Scientist: A tryptophan on a helix marks this site on the NIPSNAP protein from Actinomycetes, and the binder is an antibody Fv.

The target is: MPRTTQLRTYTIKPEMLDAWLGLWHTEIVPLRRAHGFEIGLAWVDREHSRFVWLIAYDGEDGFAAANARYWNSPERERMPLQPEDYLVGSEVRDVEPA

The starting design is: VH: QVQLVQSGAEVKKPGSSVKVSCKASGGTSNEYKDSWVRQAPGQGLEYLGYIKEQYGKYNYNEKFKGRVTITADKSTSTAYMELSSLRSEDTAVYYCARSPLFPSPNEKPSEVWGQGTMVTVSS VL: DVVMTQSPLSLPVTLGQPASISCRSSQSLVDKNGNTYLNWFQQRPGQSPRRLIYKVSNRDSGVPDRFSGSGSGTDFTLKISRVEAEDVGVYYCMQKVRGRYTFGQGTKLEIK

This is the structural model for those sequences.
């Protein structure tokens, strides 16, 4: 299967930005990696309360199947993070190396 | 403004299946949750499950243990709820509801409900 | 399962008077992040349900400000400051903690 890489841009509630960063590092990244995702670079734009990161997957079942498996896993269900409590918007784009 | 229109009433025999549709129009939200709730005659509300189609995330009420399947077709903006192995106690009005996942910062969120679909299970 | 218990189950009110509906949960509805997922719904006669309040006290879009929600932990209240004829219907509380959504049994509000 071709590798899929997504550029994700989140607009975070300003009062939740530091909590988001902590949970992203401690909860999201390890579980994403356990599901076979590669986590690329991540950046924060504090002035605009935006978080930008790269996530990729090259398994034979494809990104969509792996993403559904992640979201429906018992570990994700128990995660103390509901995105709607942190985010006010998200944009996801497929990208490729320049 | 999002509007949800459900398929028409159905009369079914015990042991059969029903698939209720819920077509959305007028909305521009790219990320939303579609929920399903039922109400037996003269009774309260009972949750069935939801789908966050953009993530492939499902949640089902375990009471129905494999009898309920919730799907969506993005190309037609239509969500579906299928209930199998029907029993007389499944006679109810079935509702769909949609809410945006990330409402705009200066707007209060809005949850919209379909008109309901009466499903009658009788021999 | 989290049990949601409403009182009263029947609530006759005079037009223009306040109304108050109680909802109690069998377990705390506060999640690990301090959010409390308690919603209120209204169902007018012959109509679909409508969400009024989300997360205890936040009014949904288009909900009049005479509706207010309060409470914490396991005890929650929906108040209508001045009941109008259009407020007749059944009111439900609902919890969304732990991924299993459960409703209270409903409170029927009537004009006497």
């Amino acid at each position: 299967m071709p590798r899929t890489t997504q550029l994700r841009t989140y607009t975070i509630k300003p009062e939740m930005l530091d909590a988001w960063l902590g949970l992203w590092h401690t909860e999201i990244v390890p579980l994403r990696r356990a599901h076979g995702f590669e986590i690329g670079l991540a950046w924060v734009d504090r002035e605009h309360s935006r978080f930008v990161w790269l996530i990729a997957y090259d398994g034979e079942d494809g990104f969509a199947a792996a993403n559904a498996r992640y979201w429906n896993s018992p570990e994700r269900e128990r995660m103390p993070l509901q995105p709607e409590d942190y985010l006010v918007g998200s944009e996801v784009r497929d990208v490729e190396p320049a | 403004q999002v509007q949800l229109v459900q398929s028409g009433a159905e009369v079914k025999k015990p042991g059969s299946s029903v698939k209720v549709s819920c077509k959305a129009s007028g909305g521009t939200s790219n990320e939303y949750k579609d929920s399903w709730v039922r109400q037996a005659p003269g009774q309260g509300l009972e949750y069935l499950g939801y789908i966050k189609e953009q993530y492939g995330k499902y949640n089902y009420n375990e009471k129905f243990k494999g009898r309920v399947t919730i799907t969506a077709d993005k190309s037609t903006s239509t969500a579906y709820m299928e209930l199998s192995s029907l029993r007389s106690e499944d006679t109810a009005v079935y509702y769909c509801a949609r809410s945006p996942l990330f409402p705009s910062p200066n707007e209060k969120p809005s949850e919209v409900w379909g008109q309901g679909t009466m499903v009658t299970v009788s021999s | 399962d989290v049990v949601m218990t409403q009182s009263p189950l029947s609530l006759p009110v005079t037009l223009g008077q306040p109304a108050s509906i109680s909802c109690r949960s069998s377990q705390s509805l506060v999640d690990k992040n301090g959010n409390t997922y308690l919603n209120w719904f209204q169902q007018r006669p012959g109509q679909s349900p409508r969400r009024l309040i989300y997360k205890v006290s936040n009014r949904d879009s288009g909900v009049p400000d005479r509706f207010s929600g309060s409470g914490s932990g396991t005890d929650f209240t929906l108040k209508i400051s001045r009941v109008e004829a259009e407020d007749v219907g059944v009111y439900y509380c609902m919890q969304k903690v732990r991924g299993r959504y459960t409703f209270g049994q409903g409170t029927k509000l009537e004009i006497k």

How do they meet?

Colleague: Every structure and binding outcome here is predicted rather than measured. Numbering is sequential along each chain; binder residues are marked heavy or light, and unmarked ones are the target's. That tryptophan, W71, lies against heavy Y55 and heavy K57. Heavy F102 covers P83, E84 and L87 through G89, while the light chain surrounds D85. This design is our first reference, meaning the best so far.

Scientist: Is light G99A predicted to improve on the reference?

Colleague: No, they come out roughly equal, so it is not kept. Neither glycine nor alanine makes steady contact from this CDR-L3 position, leaving the added methyl group with no evident job.

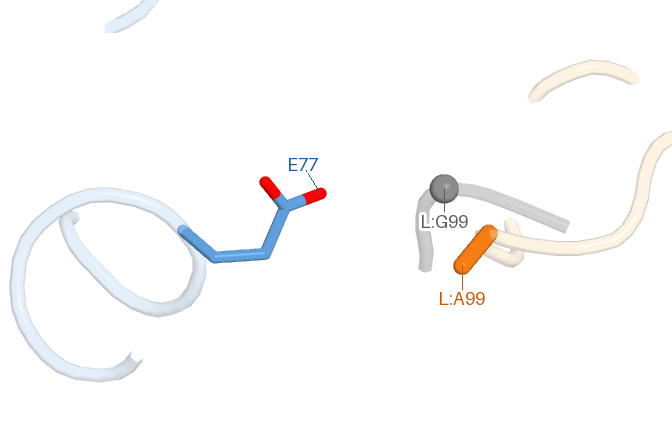
Light G99A is shown with target E77, with the old side chain gray, the new one orange and target residues blue. The close-ups each come from a single predicted structure, whose polar contacts are dashed; a bond that most other predictions lack is treated as absent in the text.

Scientist: Would one expect heavy E31S to bind less well?

Colleague: No, comparable binding is expected, and the reference stands. The shorter CDR-H1 side chain loses its hydrogen bond to S90. New ones, from heavy N30 to the S90 backbone and light N33 to D85, may compensate.

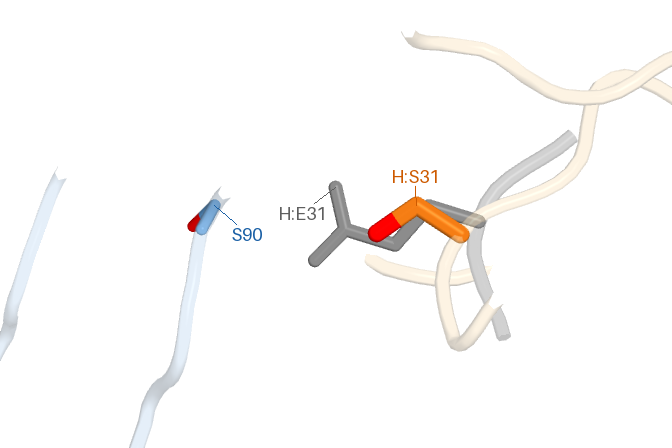
Heavy E31S is shown with target S90.

Scientist: Do heavy Y55I, heavy L101I, heavy F102Y and light D31L together favor or disfavor modelled binding?

Colleague: They strongly disfavor predicted binding and are dropped. In the reference, heavy Y55 lies against W71, heavy L101 grazes E84, heavy F102 covers its patch, and light D31 sits near the similarly charged D85. The variant cannot be placed reliably, so its contacts are unknown. Removing one ring or adding a hydroxyl to another might spoil the fit, but no substitution is isolated.

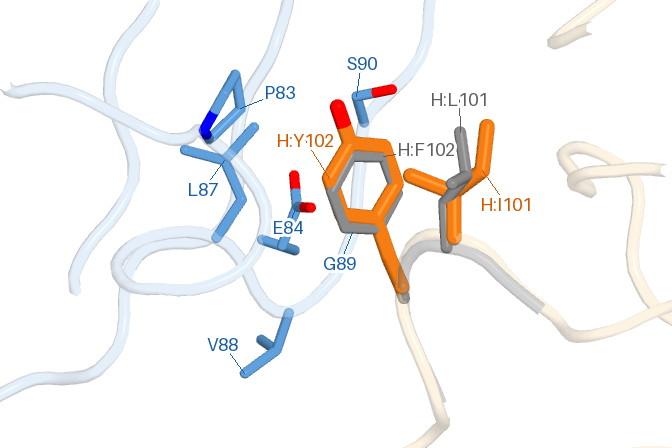
Heavy F102Y and heavy L101I are shown with target P83, E84 and L87 through S90.

Scientist: Is light K32R with light N35F expected to make it bind better?

Colleague: Yes, predicted binding rises greatly, and this becomes the reference. Both sit in CDR-L1. Light K32 rests on P80, whereas the arginine hydrogen bonds to the R78 backbone. Light F35 trades the asparagine's hydrogen bond to D85 for packing against M16 and D85, and methionine is a good partner for an aromatic ring. Light N33 also settles against P80, light D31 no longer crowds D85 with like charge, and heavy E31 loses its bond to S90. The credit belongs to the pair.

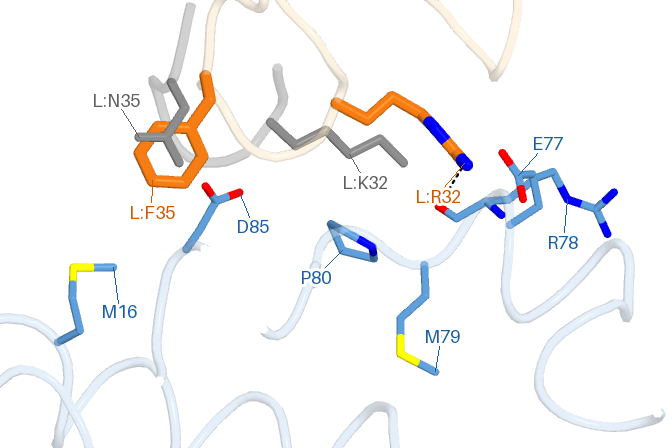
Light K32R and light N35F are shown with target M16, R78, P80 and D85.

Scientist: Would a design with heavy E31N, heavy Q54M, heavy S104K and light F35I be preferred?

Colleague: No, the reference is predicted to bind far better. Light I35 keeps D85 but loses M16. Heavy position 31 still only brushes S90, heavy M54 now brushes it too, and heavy position 104 stays out of steady contact. Heavy F102 loses G89, although light N33 gains a hydrogen bond to the P80 backbone. The lost packing plausibly contributes.

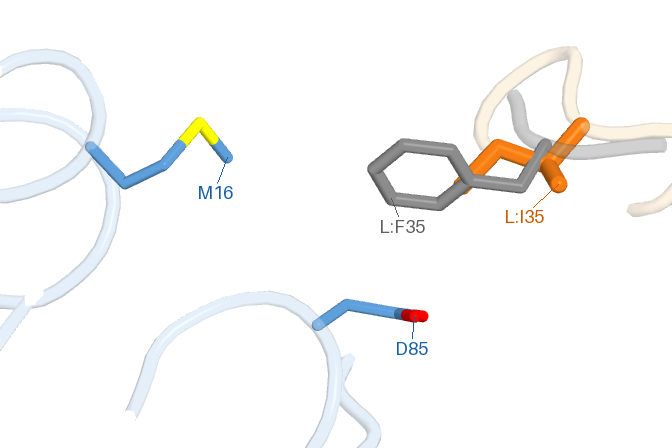
Light F35I is shown with target M16 and D85.

Scientist: With light G99A on the present reference, is modelled binding tightened or loosened?

Colleague: Loosened, going by the prediction, so glycine stays. Here the glycine grazes E77, while alanine has no steady contact, and light D31 is again close to D85. Perhaps the methyl group shifts the loops unfavorably. A substitution that is neutral in one design can cost something in another.

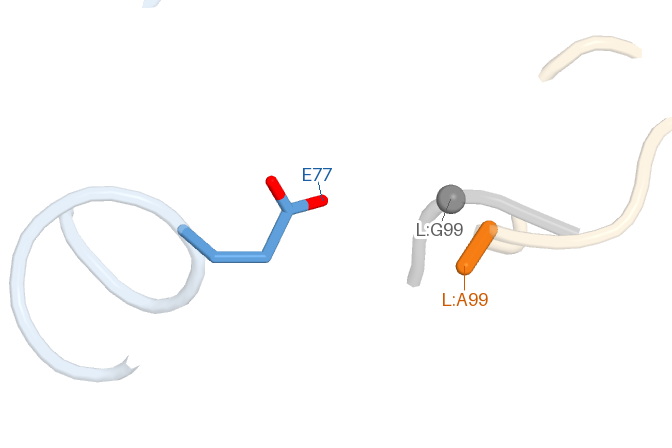
Light G99A is shown with target E77.

Scientist: Is heavy Y55F with light N33D predicted to be an improvement?

Colleague: No, it is a large step backward, and neither is kept. The heavy-chain ring still meets W71 without its hydroxyl. Light D33 still rests on P80 but brings negative charge near D85. Repulsion is a reasonable suspect, though the hydroxyl may matter too.

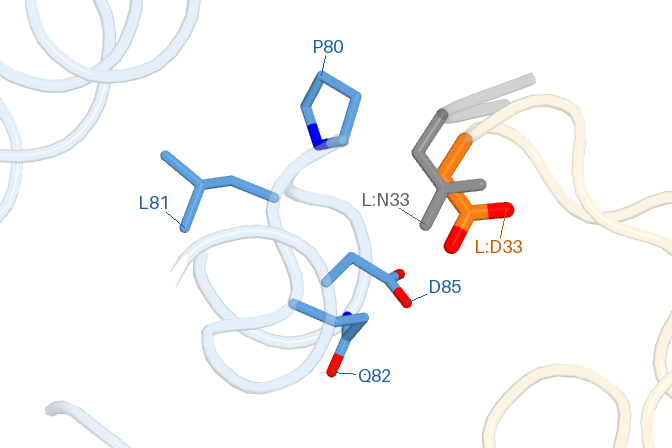
Light N33D is shown with target P80, L81, Q82 and D85.

Scientist: Is light F35M expected to bind less well than the reference?

Colleague: Yes, weaker binding is predicted, so phenylalanine stays. Methionine keeps the packing on D85 but loses M16, and a new hydrogen bond from light N33 to Y86 apparently does not make up for it. As with isoleucine, being hydrophobic seems insufficient; the broad ring may be what spans both target residues.

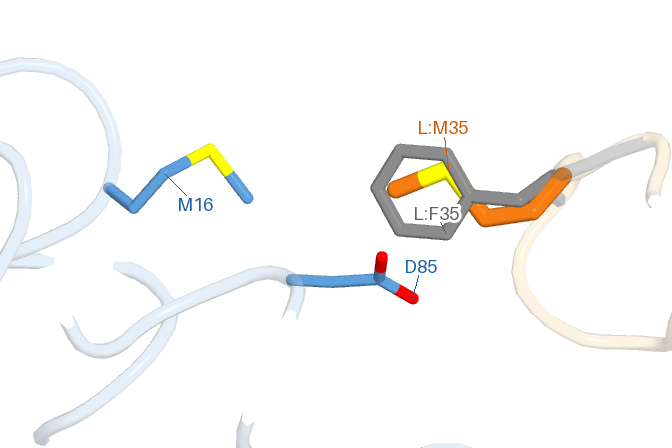
Light F35M is shown with target M16 and D85.

Scientist: Comment on whether light N33Y favors or disfavors predicted binding.

Colleague: It strongly disfavors modelled binding and is set aside. Asparagine simply rests on P80, whereas tyrosine reaches L23, P80 and L81 and hydrogen bonds to E27. Those added contacts do not explain the decline.

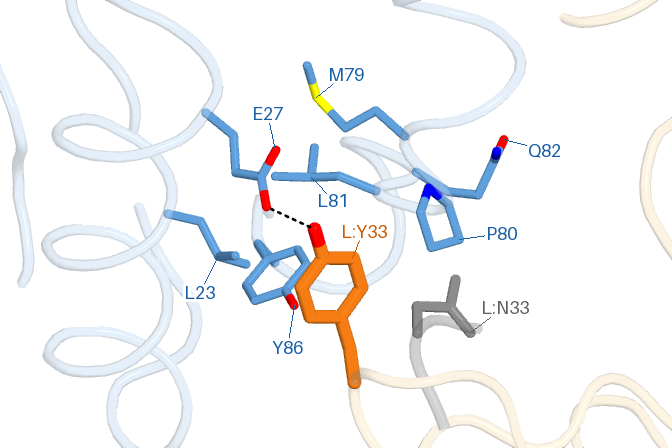
Light N33Y is shown with target L23, E27, P80 and L81.

Scientist: Quick question: does light R32S with light N33F improve computed binding?

Colleague: No, predicted binding is far worse, and the reference holds. Serine loses the arginine's bond to the R78 backbone and merely skims P80. Phenylalanine spreads over L23, P80 and L81, much as tyrosine does. The lost bond may hurt, and a ring at light position 33 may suit this loop poorly with or without a hydroxyl.

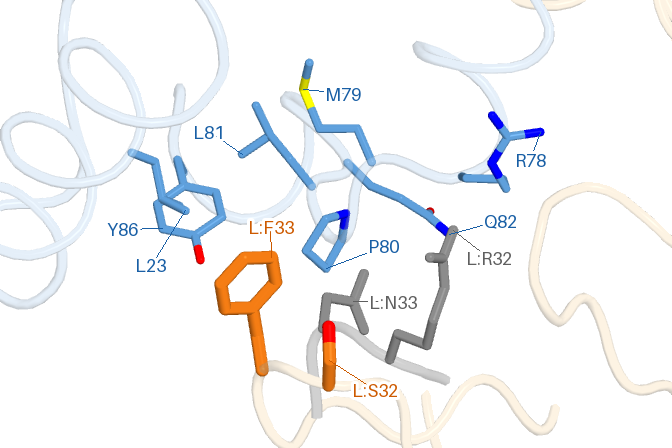
Light N33F and light R32S are shown with target L23, R78, P80 and L81.

Scientist: Would heavy K33E and heavy Y58F, together with light R32S and light N33F, be preferred over the reference?

Colleague: No, the reference has far better computed binding. Heavy position 33 makes no steady contact with either charge. Heavy F58 retains the backbone hydrogen bond to N72 but loses the tyrosine's packing there. The R78 bond disappears again, and light F33 lies against L23 and P80. The light pair fares badly alone, so the heavy substitutions are hard to judge.

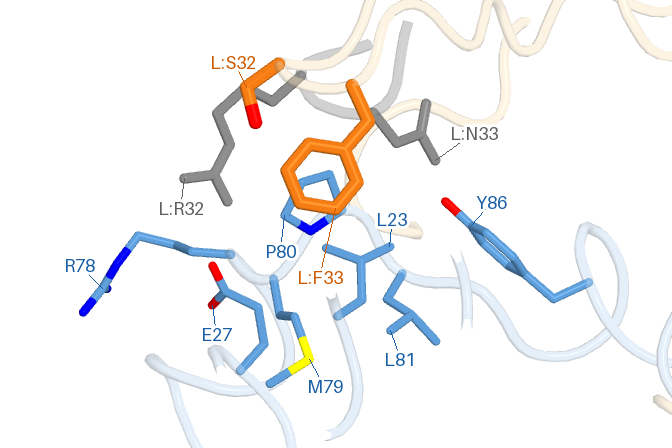
Light N33F and light R32S are shown with target L23, E27, R78 and P80.

Scientist: With heavy S104K, light R32S, light N33F and light F35I, does modelled binding tighten or loosen?

Colleague: It loosens sharply in the prediction, so none carries forward. CDR-L1 gives up both the R78 backbone bond and M16, while light F33 meets A19, P80 and L81. Heavy K104, like the serine, finds no steady partner. Heavy F102 loses G89 and S90, and light D31 nears D85. Fresh packing of heavy K57 on N72 and light R98 on R78 seems poor compensation.

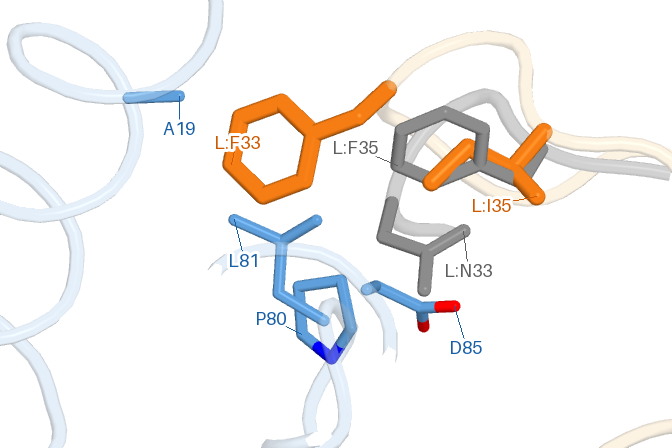
Light N33F and light F35I are shown with target A19, P80, L81 and D85, with the old binder laid onto the new pose.

Scientist: Is heavy P103V predicted to improve on the reference?

Colleague: Yes, it is an improvement and becomes the reference. Proline and valine both just graze V88, so the contacts offer no explanation. Removing proline's backbone constraint might let CDR-H3 settle better around heavy F102, but that is conjecture.

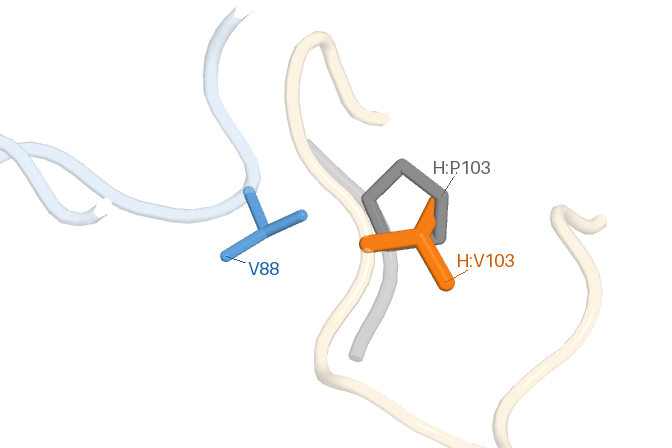
Heavy P103V is shown with target V88.

Scientist: Would one expect heavy N30K, heavy E31Y, heavy Y58I and heavy N106G to weaken binding?

Colleague: No, better binding is expected, and all four enter the reference. Heavy Y31 lies against S90, which the glutamate only brushes. Heavy I58 preserves the bond to N72, understandably, since it comes from the backbone. Heavy positions 30 and 106 have no steady contact before or after. A ring covering the target's strand is the visible gain, but its share cannot be separated from the others.

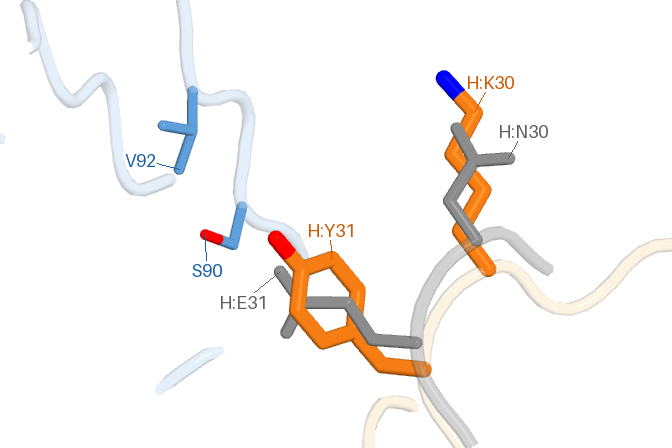
Heavy E31Y and heavy N30K are shown with target S90 and V92.

Scientist: Do heavy G56E, light Y37F, light R98Q and light G99R favor or disfavor computed binding?

Colleague: They heavily disfavor predicted binding and are discarded. Light F37 still touches D85 but lacks the hydroxyl that bonds to it. Heavy E56 keeps the backbone bond to N72 while adding bulk and charge to CDR-H2. Light Q98 loses a glancing contact with E77, and light R99 turns another into packing and a salt bridge. Hydrogen bonds also appear from heavy K52 to Q82 and from light N33 to Y86 and the P80 backbone. Losing the hydroxyl or a flexible glycine may outweigh all that.

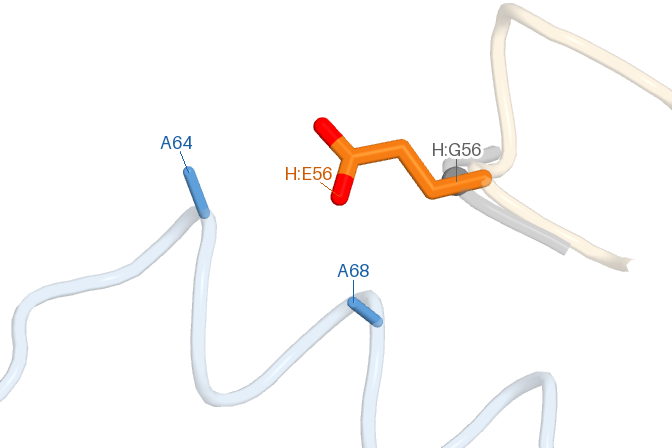
Heavy G56E is shown with target A64 and A68.

Scientist: Is heavy Y55V with heavy I58Q expected to make it bind better?

Colleague: No, it is predicted to bind far worse, and neither is kept. In the reference these positions supply packing on W71 and a backbone bond to N72; the variant has no dependable placement to compare. Valine may be too small to cover the tryptophan. Both designs lacking a ring at heavy position 55 have this placement problem, though each carries other changes.

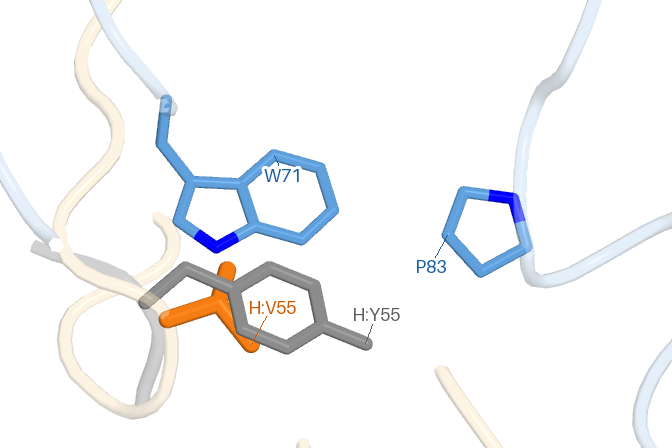
Heavy Y55V is shown with target W71 and P83, with the variant laid onto the earlier design's pose.

Scientist: Which design is best overall?

Colleague: The one carrying light K32R, light N35F, heavy P103V, heavy N30K, heavy E31Y, heavy Y58I and heavy N106G. It is predicted to bind far better than the start, with a confidently modelled interface.

Its sequence is: VH: QVQLVQSGAEVKKPGSSVKVSCKASGGTSKYYKDSWVRQAPGQGLEYLGYIKEQYGKINYNEKFKGRVTITADKSTSTAYMELSSLRSEDTAVYYCARSPLFVSPGEKPSEVWGQGTMVTVSS VL: DVVMTQSPLSLPVTLGQPASISCRSSQSLVDRNGFTYLNWFQQRPGQSPRRLIYKVSNRDSGVPDRFSGSGSGTDFTLKISRVEAEDVGVYYCMQKVRGRYTFGQGTKLEIK

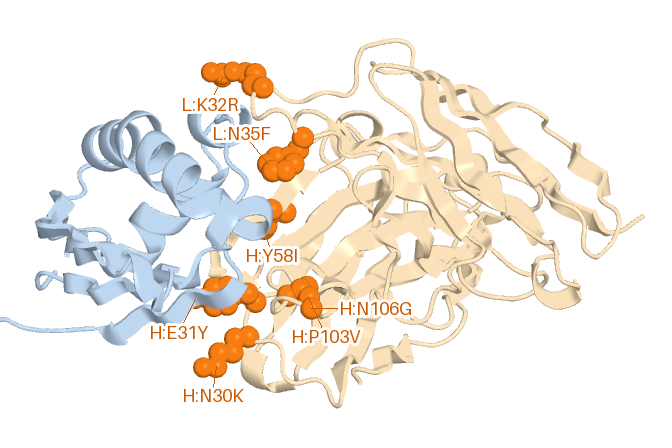
The whole final complex is shown with the target pale blue, the binder pale orange and side chains that differ from the start as orange spheres.

Scientist: What does this target want from a binder?

Colleague: The predictions favor aromatic rings in particular places: light F35 across M16, D85 and Y86, heavy Y55 against W71, and heavy F102 over P83, E84 and L87 through S90. Of these, only light F35 is supported by a lone substitution. Heavy Y31 on S90 may add to them, and valine is preferred over proline at heavy position 103.

Around the rings, the favored design pairs lysines with the target's acids: heavy K57 with E77, heavy K52 with E84 and light K55 with D85. Light Y37 offers D85 a hydroxyl, light R32 reaches the R78 backbone, and the backbone at heavy positions 56 and 58 holds N72.

The predictions argue against a ring or, less certainly, an acid at light position 33, where the small, neutral asparagine does best. They also discourage trading the rings at light 35 and probably heavy 55 for aliphatic side chains. Extra contacts alone are no assurance of better predicted binding.